The target was a DUF982 domain-containing protein from Hyphomicrobiales.

Target sequence: MSSKVSGIFHRPVVVQPGRIDRDRVVVSAADAARVLAREWRGDSAKRQRAIAACLDVVSGRKPPRHARSAFIDAARDARILIE

Starting minibinder sequence: MKLKDVIEEAAEEFKDSNDRNDVLLFLIDIIDALAVFAASASEEVSEEYSEFRSEAIELARKVQKSESNSDELEELKKEVEEIVEKVYEVEDNN

The predicted pose of the binder on its target:
């Protein structure tokens, strides 16, 4: 059994939830959940789905890409995704 | 590093929050930490951490369905604290 967190993304996701010079590099489902909980403006169905996806990944029910994809969708919808 | 230290640090904003997302984030941190520490624990302790992890997962599902600032969330926070107390007891005795 691995000693590492199993929710690591194959590629990071970069978001800018606040001011223009404060990028957040999101590397895992747990990181994503923190950004969704602490740095999100407003609420949306995509935000809720992304939080649920992060829990699914941390719980071991889904692979990390499940949360990564949902997080990207939520971040794009919120216009904070850095592409 | 001790599991208690990881959980105590994650608990800072949970303790006084009535926002369901803060409670959910703490549970996600607990679920993740239990998996990490179970990997290097003895068989018996690993089995206990895995059971607590399963309890935390089910509790997280209930938190997702609750509302911030609600009596239901306050009861769920008490259940989170009960899981944490069980985790500390196992670590202290092993």
């Amino acid at each position: 059994m691995s000693s590492k967190v199993s929710g690591i993304f194959h590629r990071p996701v970069v978001v800018q939830p606040g001011r223009i010079d404060r990028d957040r590099v999101v590397v895992s489902a747990a990181d994503a959940a923190r950004v969704l909980a602490r740095e999100w403006r407003g609420d949306s169905a995509k935000r809720q789905r992304a939080i649920a996806a992060c829990l699914d990944v941390v719980s071991g029910r889904k692979p990390p890409r499940h949360a990564r994809s949902a997080f990207i969708d939520a971040a794009r919808d919120a216009r904070i995704l850095i592409e | 590093m001790k599991l208690k230290d990881v959980i105590e640090e994650a608990a800072e904003e949970f303790k006084d929050s009535n926002d369901r997302n803060d409670v959910l984030l703490f549970l996600i941190d607990i679920i993740d930490a239990l998996a990490v520490f179970a990997a290097s624990a003895s068989e018996e302790v690993s089995e206990e951490y895995s059971e607590f992890r399963s309890e935390a997962i089910e509790l997280a599902r209930k938190v997702q369905k609750s509302e911030s600032n609600s009596d239901e969330l306050e009861e769920l926070k008490k259940e989170v604290e009960e899981i944490v107390e069980k985790v500390y007891e196992v670590e202290d005795n092993n």

All structures and binding outcomes described here were predicted by computer, not measured.

The p.Glu13Ser+p.Ala38Gly candidate showed reduced predicted binding relative to the starting design. Binder Glu13, in helix 1, had rested against target Arg38, whereas the shorter serine made no lasting contact. Binder position 38 had no steady partner before or after. The pose shifted, and target Arg38 also lost its salt bridge with binder Asp22 and its packing with binder Leu25. The effects of the two mutations could not be separated.

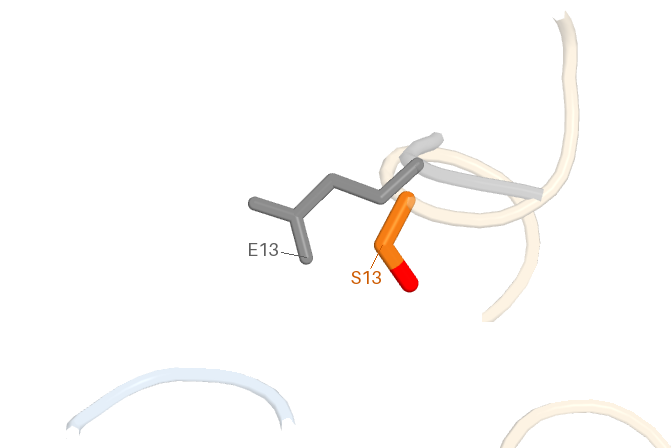
The p.Glu13Ser site with the old binder laid onto the new pose, the old side chain gray and the new one orange; target residues, blue in close-ups, are too distant to appear here. Dashes in these pictures mark polar contacts in a single prediction; the discussion ignores those that don't recur across predictions.

The p.Ala60Asn candidate was predicted to bind far less avidly than the running best. Binder Ala60, in helix 3, had sat against target Leu55, but with asparagine the binder could not be placed reliably. A larger, polar group may fit poorly against that leucine, although no dependable contacts were available to confirm this.

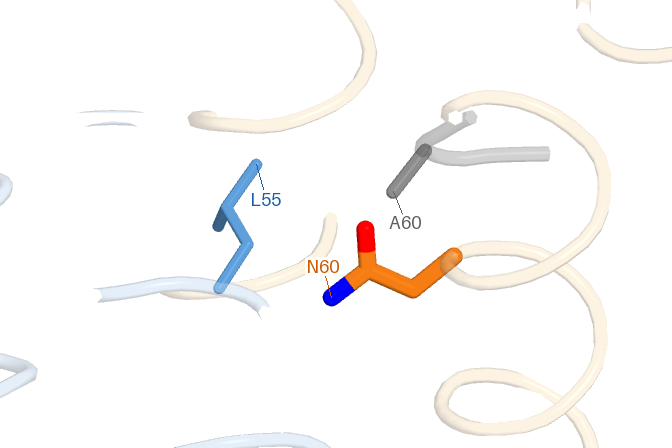
The p.Ala60Asn site with target Leu55.

Introducing p.Asn21Leu+p.Asp22Asn made predicted binding weaker. In binder helix 2, residue 21 moved from target Ala37 to Ile51, which lost its contact with binder Leu24. Neutral Asn22 only grazed target Arg38, where aspartate had formed a salt bridge. Either loss may have outweighed a new contact between binder Asp32 and target Ala30.

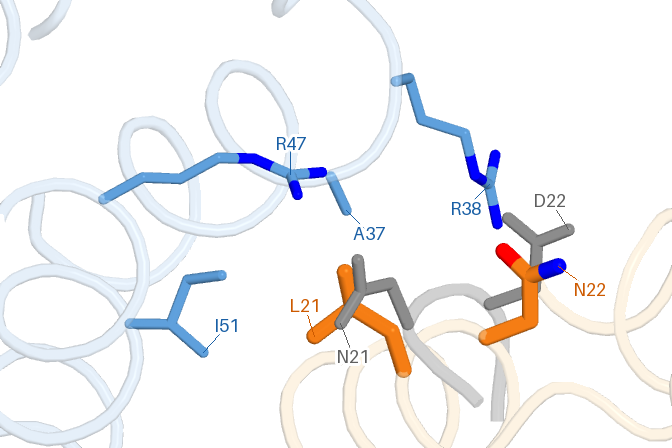
The p.Asn21Leu+p.Asp22Asn sites with target Ala37, Arg38, Arg47 and Ile51.

The p.Arg53Gln mutation yielded a binder expected to grip the target far less firmly than the running best. Binder Arg53 had reached from helix 3 to hydrogen-bond with the backbone of target Val58. Glutamine, shorter and uncharged, kept no stable contact, suggesting that reach, positive charge or both mattered near the end of this target helix.

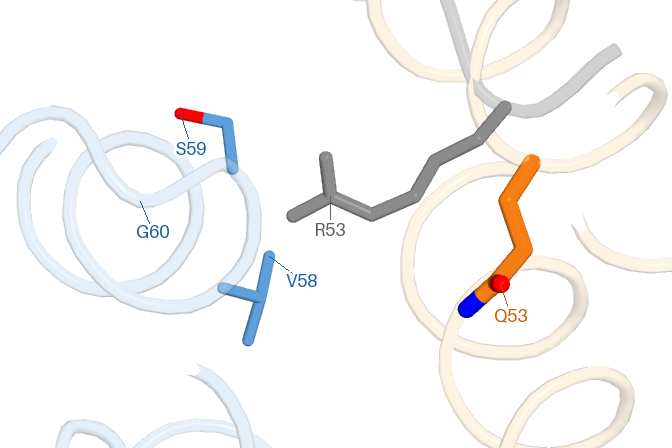
The p.Arg53Gln site with target Val58, Ser59 and Gly60.

With p.Ile31Met+p.Asp32Trp engineered into helix 2, the binder was modelled as a looser partner. Binder Met31 retained the isoleucine's contact with target Val58 and added target Leu55. Binder Asp32 had brushed target Val5 and Val58, but the bulky tryptophan found no steady partner. The added hydrophobic surface thus brought no net benefit.

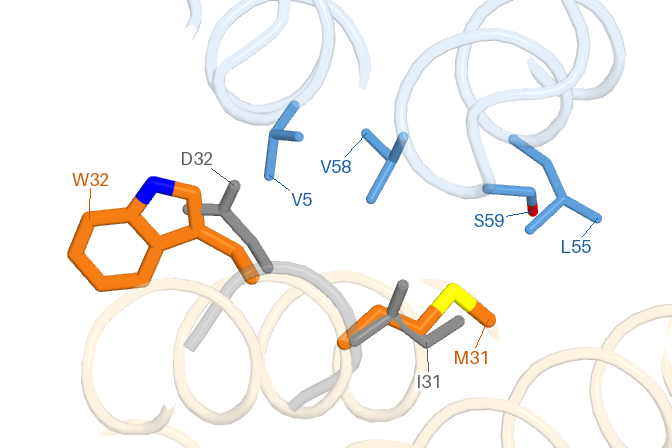
The p.Ile31Met+p.Asp32Trp sites with target Val5, Leu55, Val58 and Ser59.

The p.Asn21Leu+p.Arg53Met candidate showed reduced computed binding. Binder residue 21 again exchanged target Ala37 for Ile51, and binder Asp32 settled against target Ala30. Methionine at binder position 53 offered length but no charge or side-chain hydrogen-bond donor, and the bond to the target Val58 backbone disappeared, plausibly contributing to the decline.

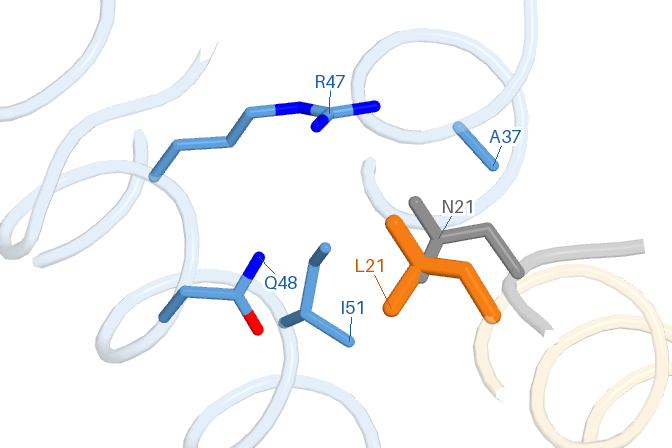
The p.Asn21Leu site with target Ala37, Arg47, Gln48 and Ile51.

The p.Asn21Phe+p.Asp32Phe candidate was expected to bind less avidly than the running best. Binder Phe21 kept target Ala37 and also reached Arg47 and Ile51, while binder Phe32 lay against target Ser6. However, binder Leu24 and Gln64 parted from target Ile51 and Leu55, respectively. The rings may have gained their contacts at the expense of existing packing.

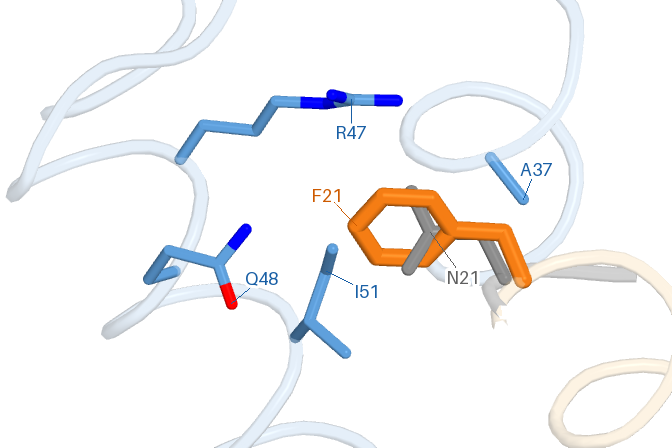
The p.Asn21Phe site with target Ala37, Arg47, Gln48 and Ile51.

The p.Ala60Pro mutation made predicted binding much weaker. Proline still touched target Leu55, but it lacks the backbone amide hydrogen that a helix uses and may have distorted helix 3. Binder Leu24 slid from target Ile51 to Leu55, and binder Glu13 and Leu25 lost target Arg38 and Ala33, respectively. A new salt bridge from binder Arg61 to target Asp56 did not compensate.

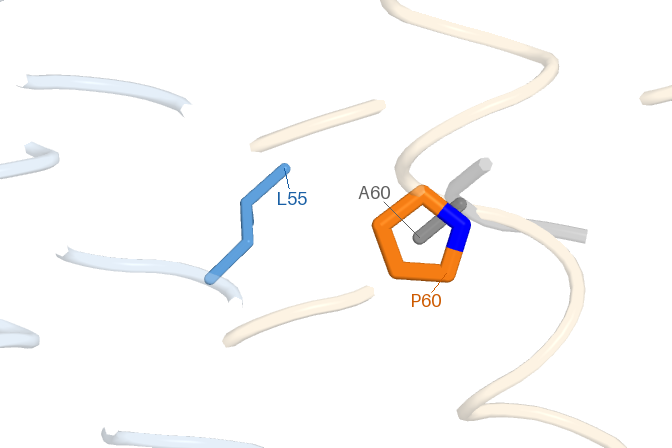
The p.Ala60Pro site with target Leu55.

The p.Ala60Val mutation yielded a binder predicted to hold the target much less firmly. Valine only skimmed target Leu55 and Ser59, and the pose shifted. Although new hydrogen bonds formed with target Ser59 and Arg61, binder Arg53 lost its bond to target Val58, and binder Leu24 left target Ile51. The branched side chain was probably too large for the space that alanine had occupied.

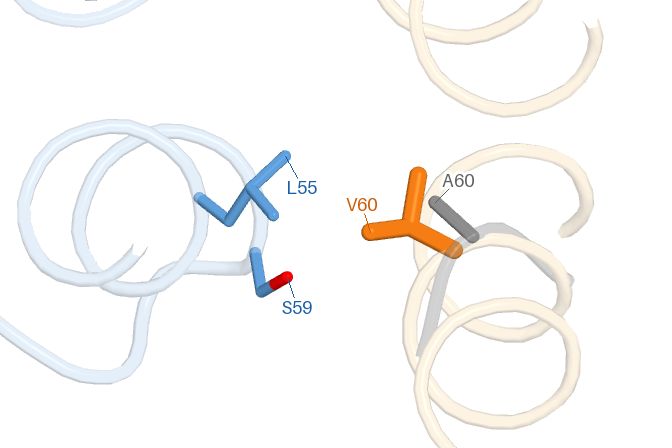
The p.Ala60Val site with target Leu55 and Ser59, the old binder laid onto the new pose.

With p.Asp32Arg, the binder became a tighter predicted partner. Where aspartate had made only glancing contacts, binder Arg32 packed against target Val5, Ala30 and Val58. All three are nonpolar, so the gain may have come from arginine's long aliphatic stem more than from its charge. This candidate became the running best.

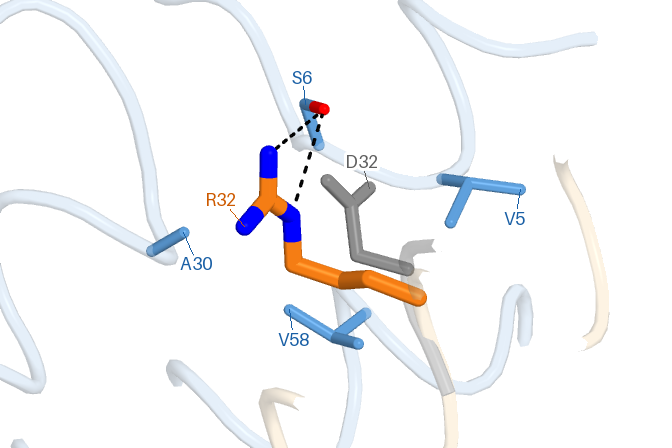
The p.Asp32Arg site with target Val5, Ser6, Ala30 and Val58.

The p.Ile31Glu+p.Ala60Ser candidate, built on the Arg32 design, showed greatly reduced predicted binding. Binder Glu31 and Ser60 still met target Val58 and Leu55, respectively, but set polar groups against hydrophobic side chains, a likely mismatch. Target Val58 also lost its packing with binder Arg32 and its hydrogen bond with binder Arg53.

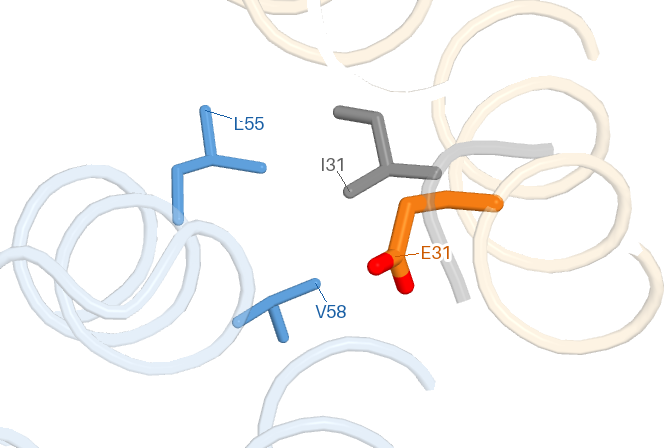
The p.Ile31Glu site with target Leu55 and Val58.

The p.Asp22Tyr+p.Ala60Leu candidate was computed to bind far less avidly than the running best. Binder Tyr22 replaced a salt bridge with packing against target Ala37 and Arg38, and binder Glu13 paired with that arginine instead. Binder Leu60 stayed on target Leu55, yet binder Leu24 lost target Ile51 and binder Arg32 lost target Val58. Crowding at position 60 was a plausible cause, though it was not isolated.

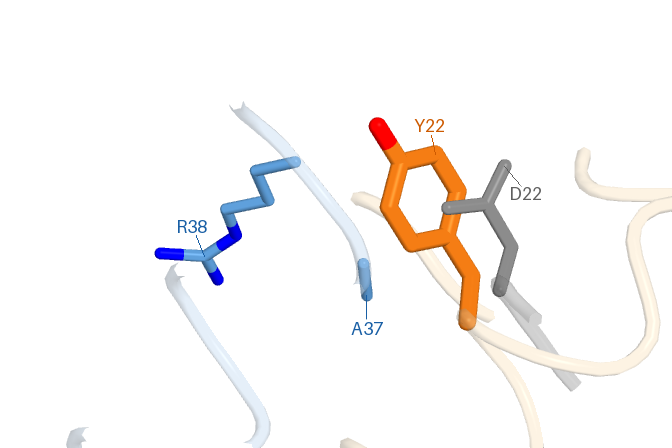
The p.Asp22Tyr site with target Ala37 and Arg38.

Introducing p.Ala60Tyr+p.Gln64Met made modelled binding much weaker. Binder Tyr60 kept target Leu55 and added both packing and a backbone hydrogen bond with target Ile51. One helical turn along, binder residue 64 retained target Ala52 but traded Leu55 for Ile51. Binder Leu24 lost that same isoleucine, suggesting that the new side chains displaced a better-fitting contact.

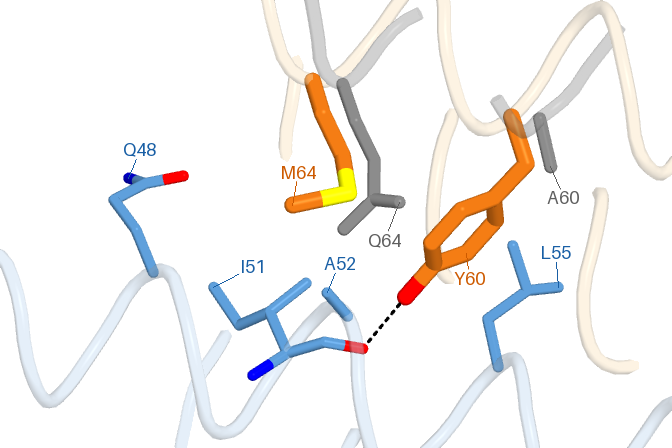
The p.Ala60Tyr+p.Gln64Met sites with target Gln48, Ile51, Ala52 and Leu55.

The p.Arg32Gln mutation yielded a binder expected to grip about as firmly as the running best. Glutamine made only light contact with target Ser6, Ala30 and Val58, in place of arginine's fuller packing. Neither that packing nor a positive charge therefore seemed essential at this position. The Arg32 design remained the running best.

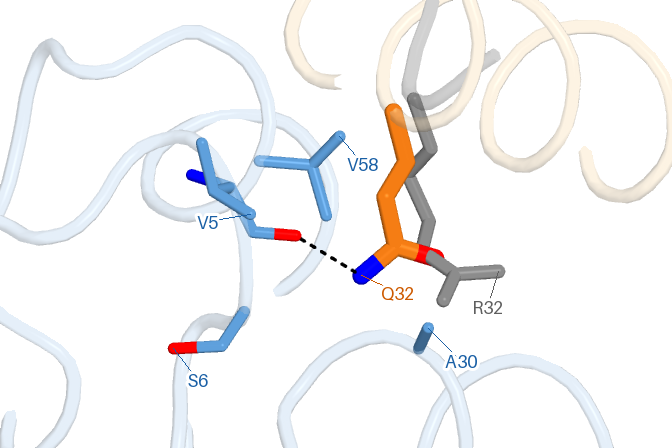
The p.Arg32Gln site with target Val5, Ser6, Ala30 and Val58.

With p.Ile28Tyr+p.Arg61Ser, the binder was predicted to be a far looser partner. Binder Ile28, in helix 2, had lain against target Leu55 and Val58. Tyrosine added target Ala33 and Cys54 and hydrogen-bonded to the target backbone at Ile51 and Leu55, while binder Ser61 removed a positive charge close to target Arg61. These seemingly favorable changes did not explain the result, although binder Leu24 again lost target Ile51.

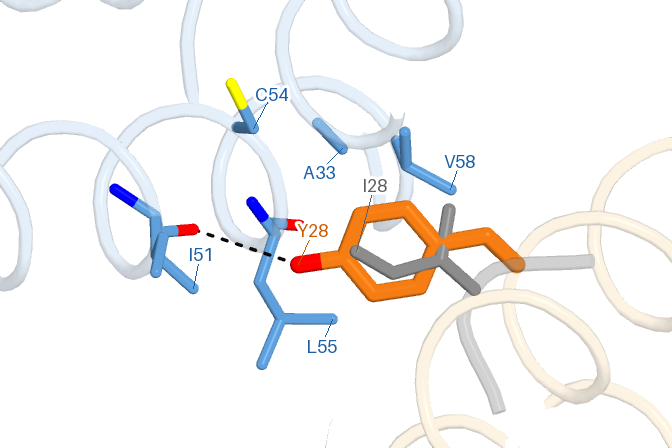
The p.Ile28Tyr site with target Ala33, Ile51, Cys54, Leu55 and Val58.

The p.Glu13Ile+p.Arg32Asp candidate showed improved predicted binding and became the running best. Binder Ile13 packed against target Arg38 as glutamate had, and the salt bridge to that arginine passed from binder Asp22 to Glu9. The restored binder Asp32 touched target Ala30 and paired with target Arg34. Binder Asn21 moved from target Ala37 to Ile51, and binder Leu25 gained target Leu36. Because position 32 had reverted, Ile13 alone accounted for the advantage over the starting design, perhaps by letting neighboring contacts settle more favorably.

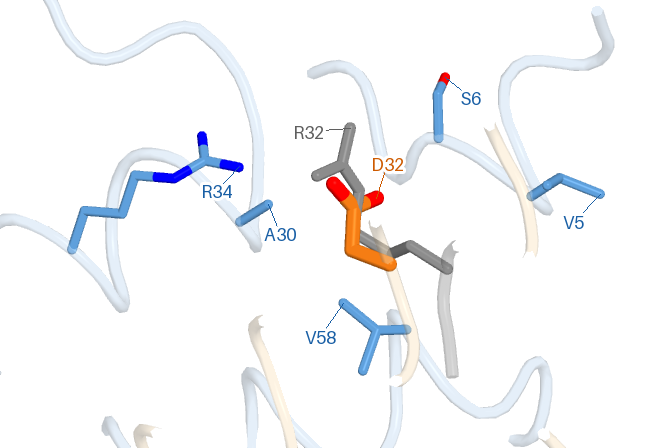
The p.Arg32Asp site with target Val5, Ser6, Ala30, Arg34 and Val58.

The p.Ile31Arg+p.Asp32Val candidate, built on the Ile13 design, was expected to bind far less avidly than the running best. Binder Arg31 kept target Val58, hydrogen-bonded to its backbone and reached target Ser59, but binder Val32 could not maintain the salt bridge to target Arg34. The pose shifted, and target Arg38 returned from binder Glu9 to Asp22. Both the lost acid and a charge placed beside a hydrophobic residue could have contributed.

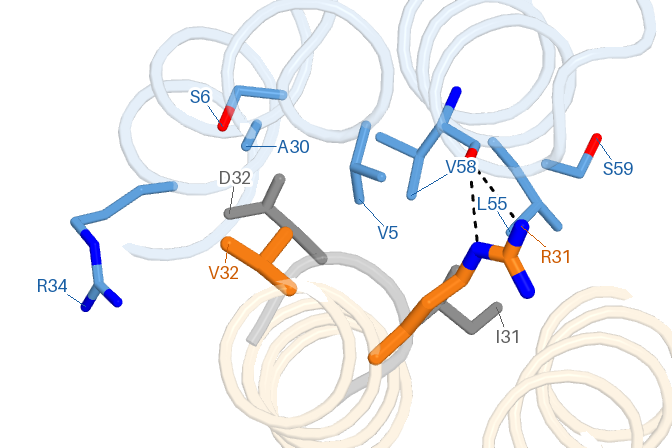
The p.Ile31Arg+p.Asp32Val sites with target residues including Ala30, Arg34, Val58 and Ser59, the old binder laid onto the new pose.

Introducing p.Arg20Ala+p.Arg53Lys left predicted binding about the same, and the running best was retained. Binder Arg20 had only brushed target Gln48, so alanine gave up little. Binder Lys53 lacked the backbone hydrogen bond and scarcely reached target Val58. Set beside the glutamine and methionine candidates, this suggested that a long, positive side chain mattered more than the bond itself.

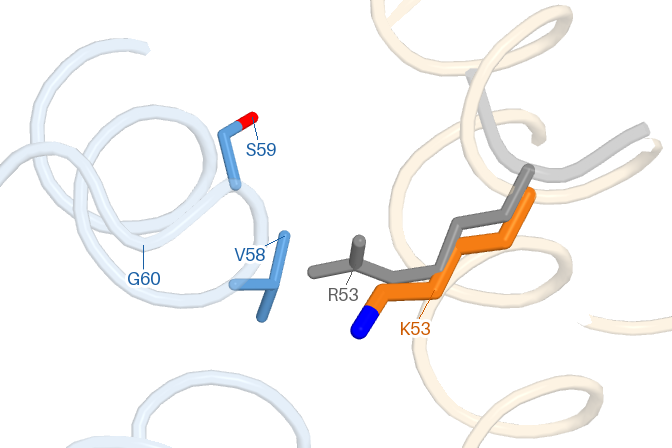
The p.Arg53Lys site with target Val58, Ser59 and Gly60.

The p.Asn21Leu mutation yielded a binder modelled to grip far less firmly than the running best. In this background, binder Asn21 had both touched target Ile51 and hydrogen-bonded to target Asp43, and leucine preserved only the packing. Binder Glu9, Leu24 and Leu25 lost target Arg38, Ile51 and Leu36, respectively, although binder Asp22 and Leu25 regained target Arg38. Loss of the polar contact may have unsettled the surrounding arrangement.

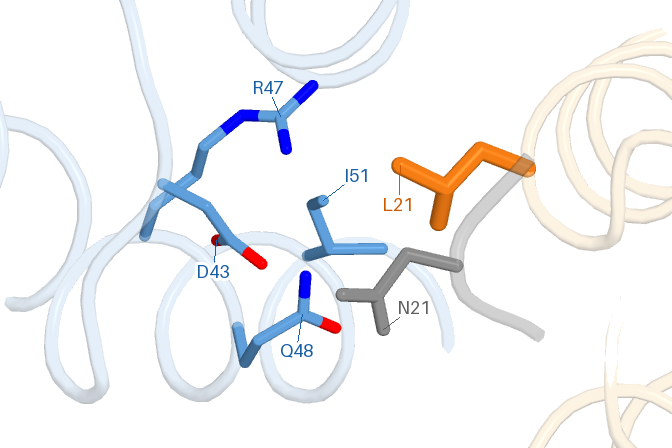
The p.Asn21Leu site with target Asp43, Arg47, Gln48 and Ile51.

The best design overall came from the p.Glu13Ile+p.Arg32Asp candidate and differed from the start only by p.Glu13Ile. It was predicted to bind better than the starting design, with a confidently modelled interface.

Final sequence: MKLKDVIEEAAEIFKDSNDRNDVLLFLIDIIDALAVFAASASEEVSEEYSEFRSEAIELARKVQKSESNSDELEELKKEVEEIVEKVYEVEDNN

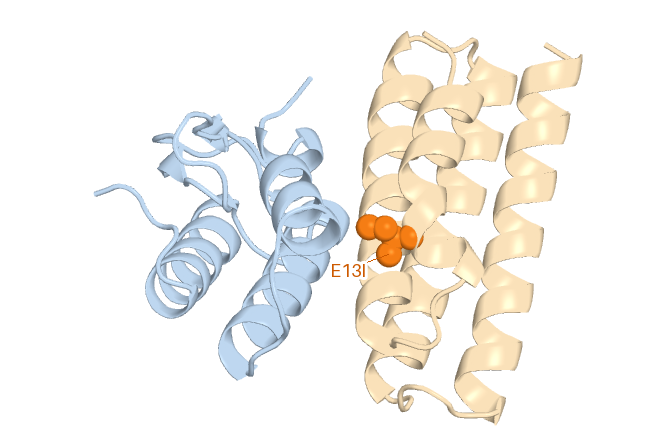
The whole final complex, with the target pale blue, the binder pale orange and the p.Glu13Ile side chain as orange spheres.

Taken together, the predictions favored a binder with a closely fitted aliphatic center. Binder Leu24, Leu25, Ile28 and Ile31 covered target Ala33, Leu36, Ala37, Ile51, Cys54, Leu55 and Val58. From helix 3, binder Ala60 and Gln64 met target Leu55, and binder Ile57 met target Ser59. Around this center, binder Glu9, Asp29 and Asp32 supplied acids for target Arg34 and Arg38. The preferred side chains nearby were isoleucine at binder position 13 against target Arg38, asparagine at 21 for hydrogen bonding to target Asp43, and arginine or lysine at 53 near the target Val58 backbone. Binder position 32 was more permissive, accepting aspartate, arginine or glutamine depending on the background.

The predictions disfavored every replacement tried for binder Ala60, uncharged residues at 53 and hydrophobic residues at 21. Charges at binder position 31, aromatic rings at 28 or 32, and removal of the acid at 22 also fared poorly, though only paired mutations tested them. Added contacts seldom helped when existing packing was lost, most often that of binder Leu24 against target Ile51.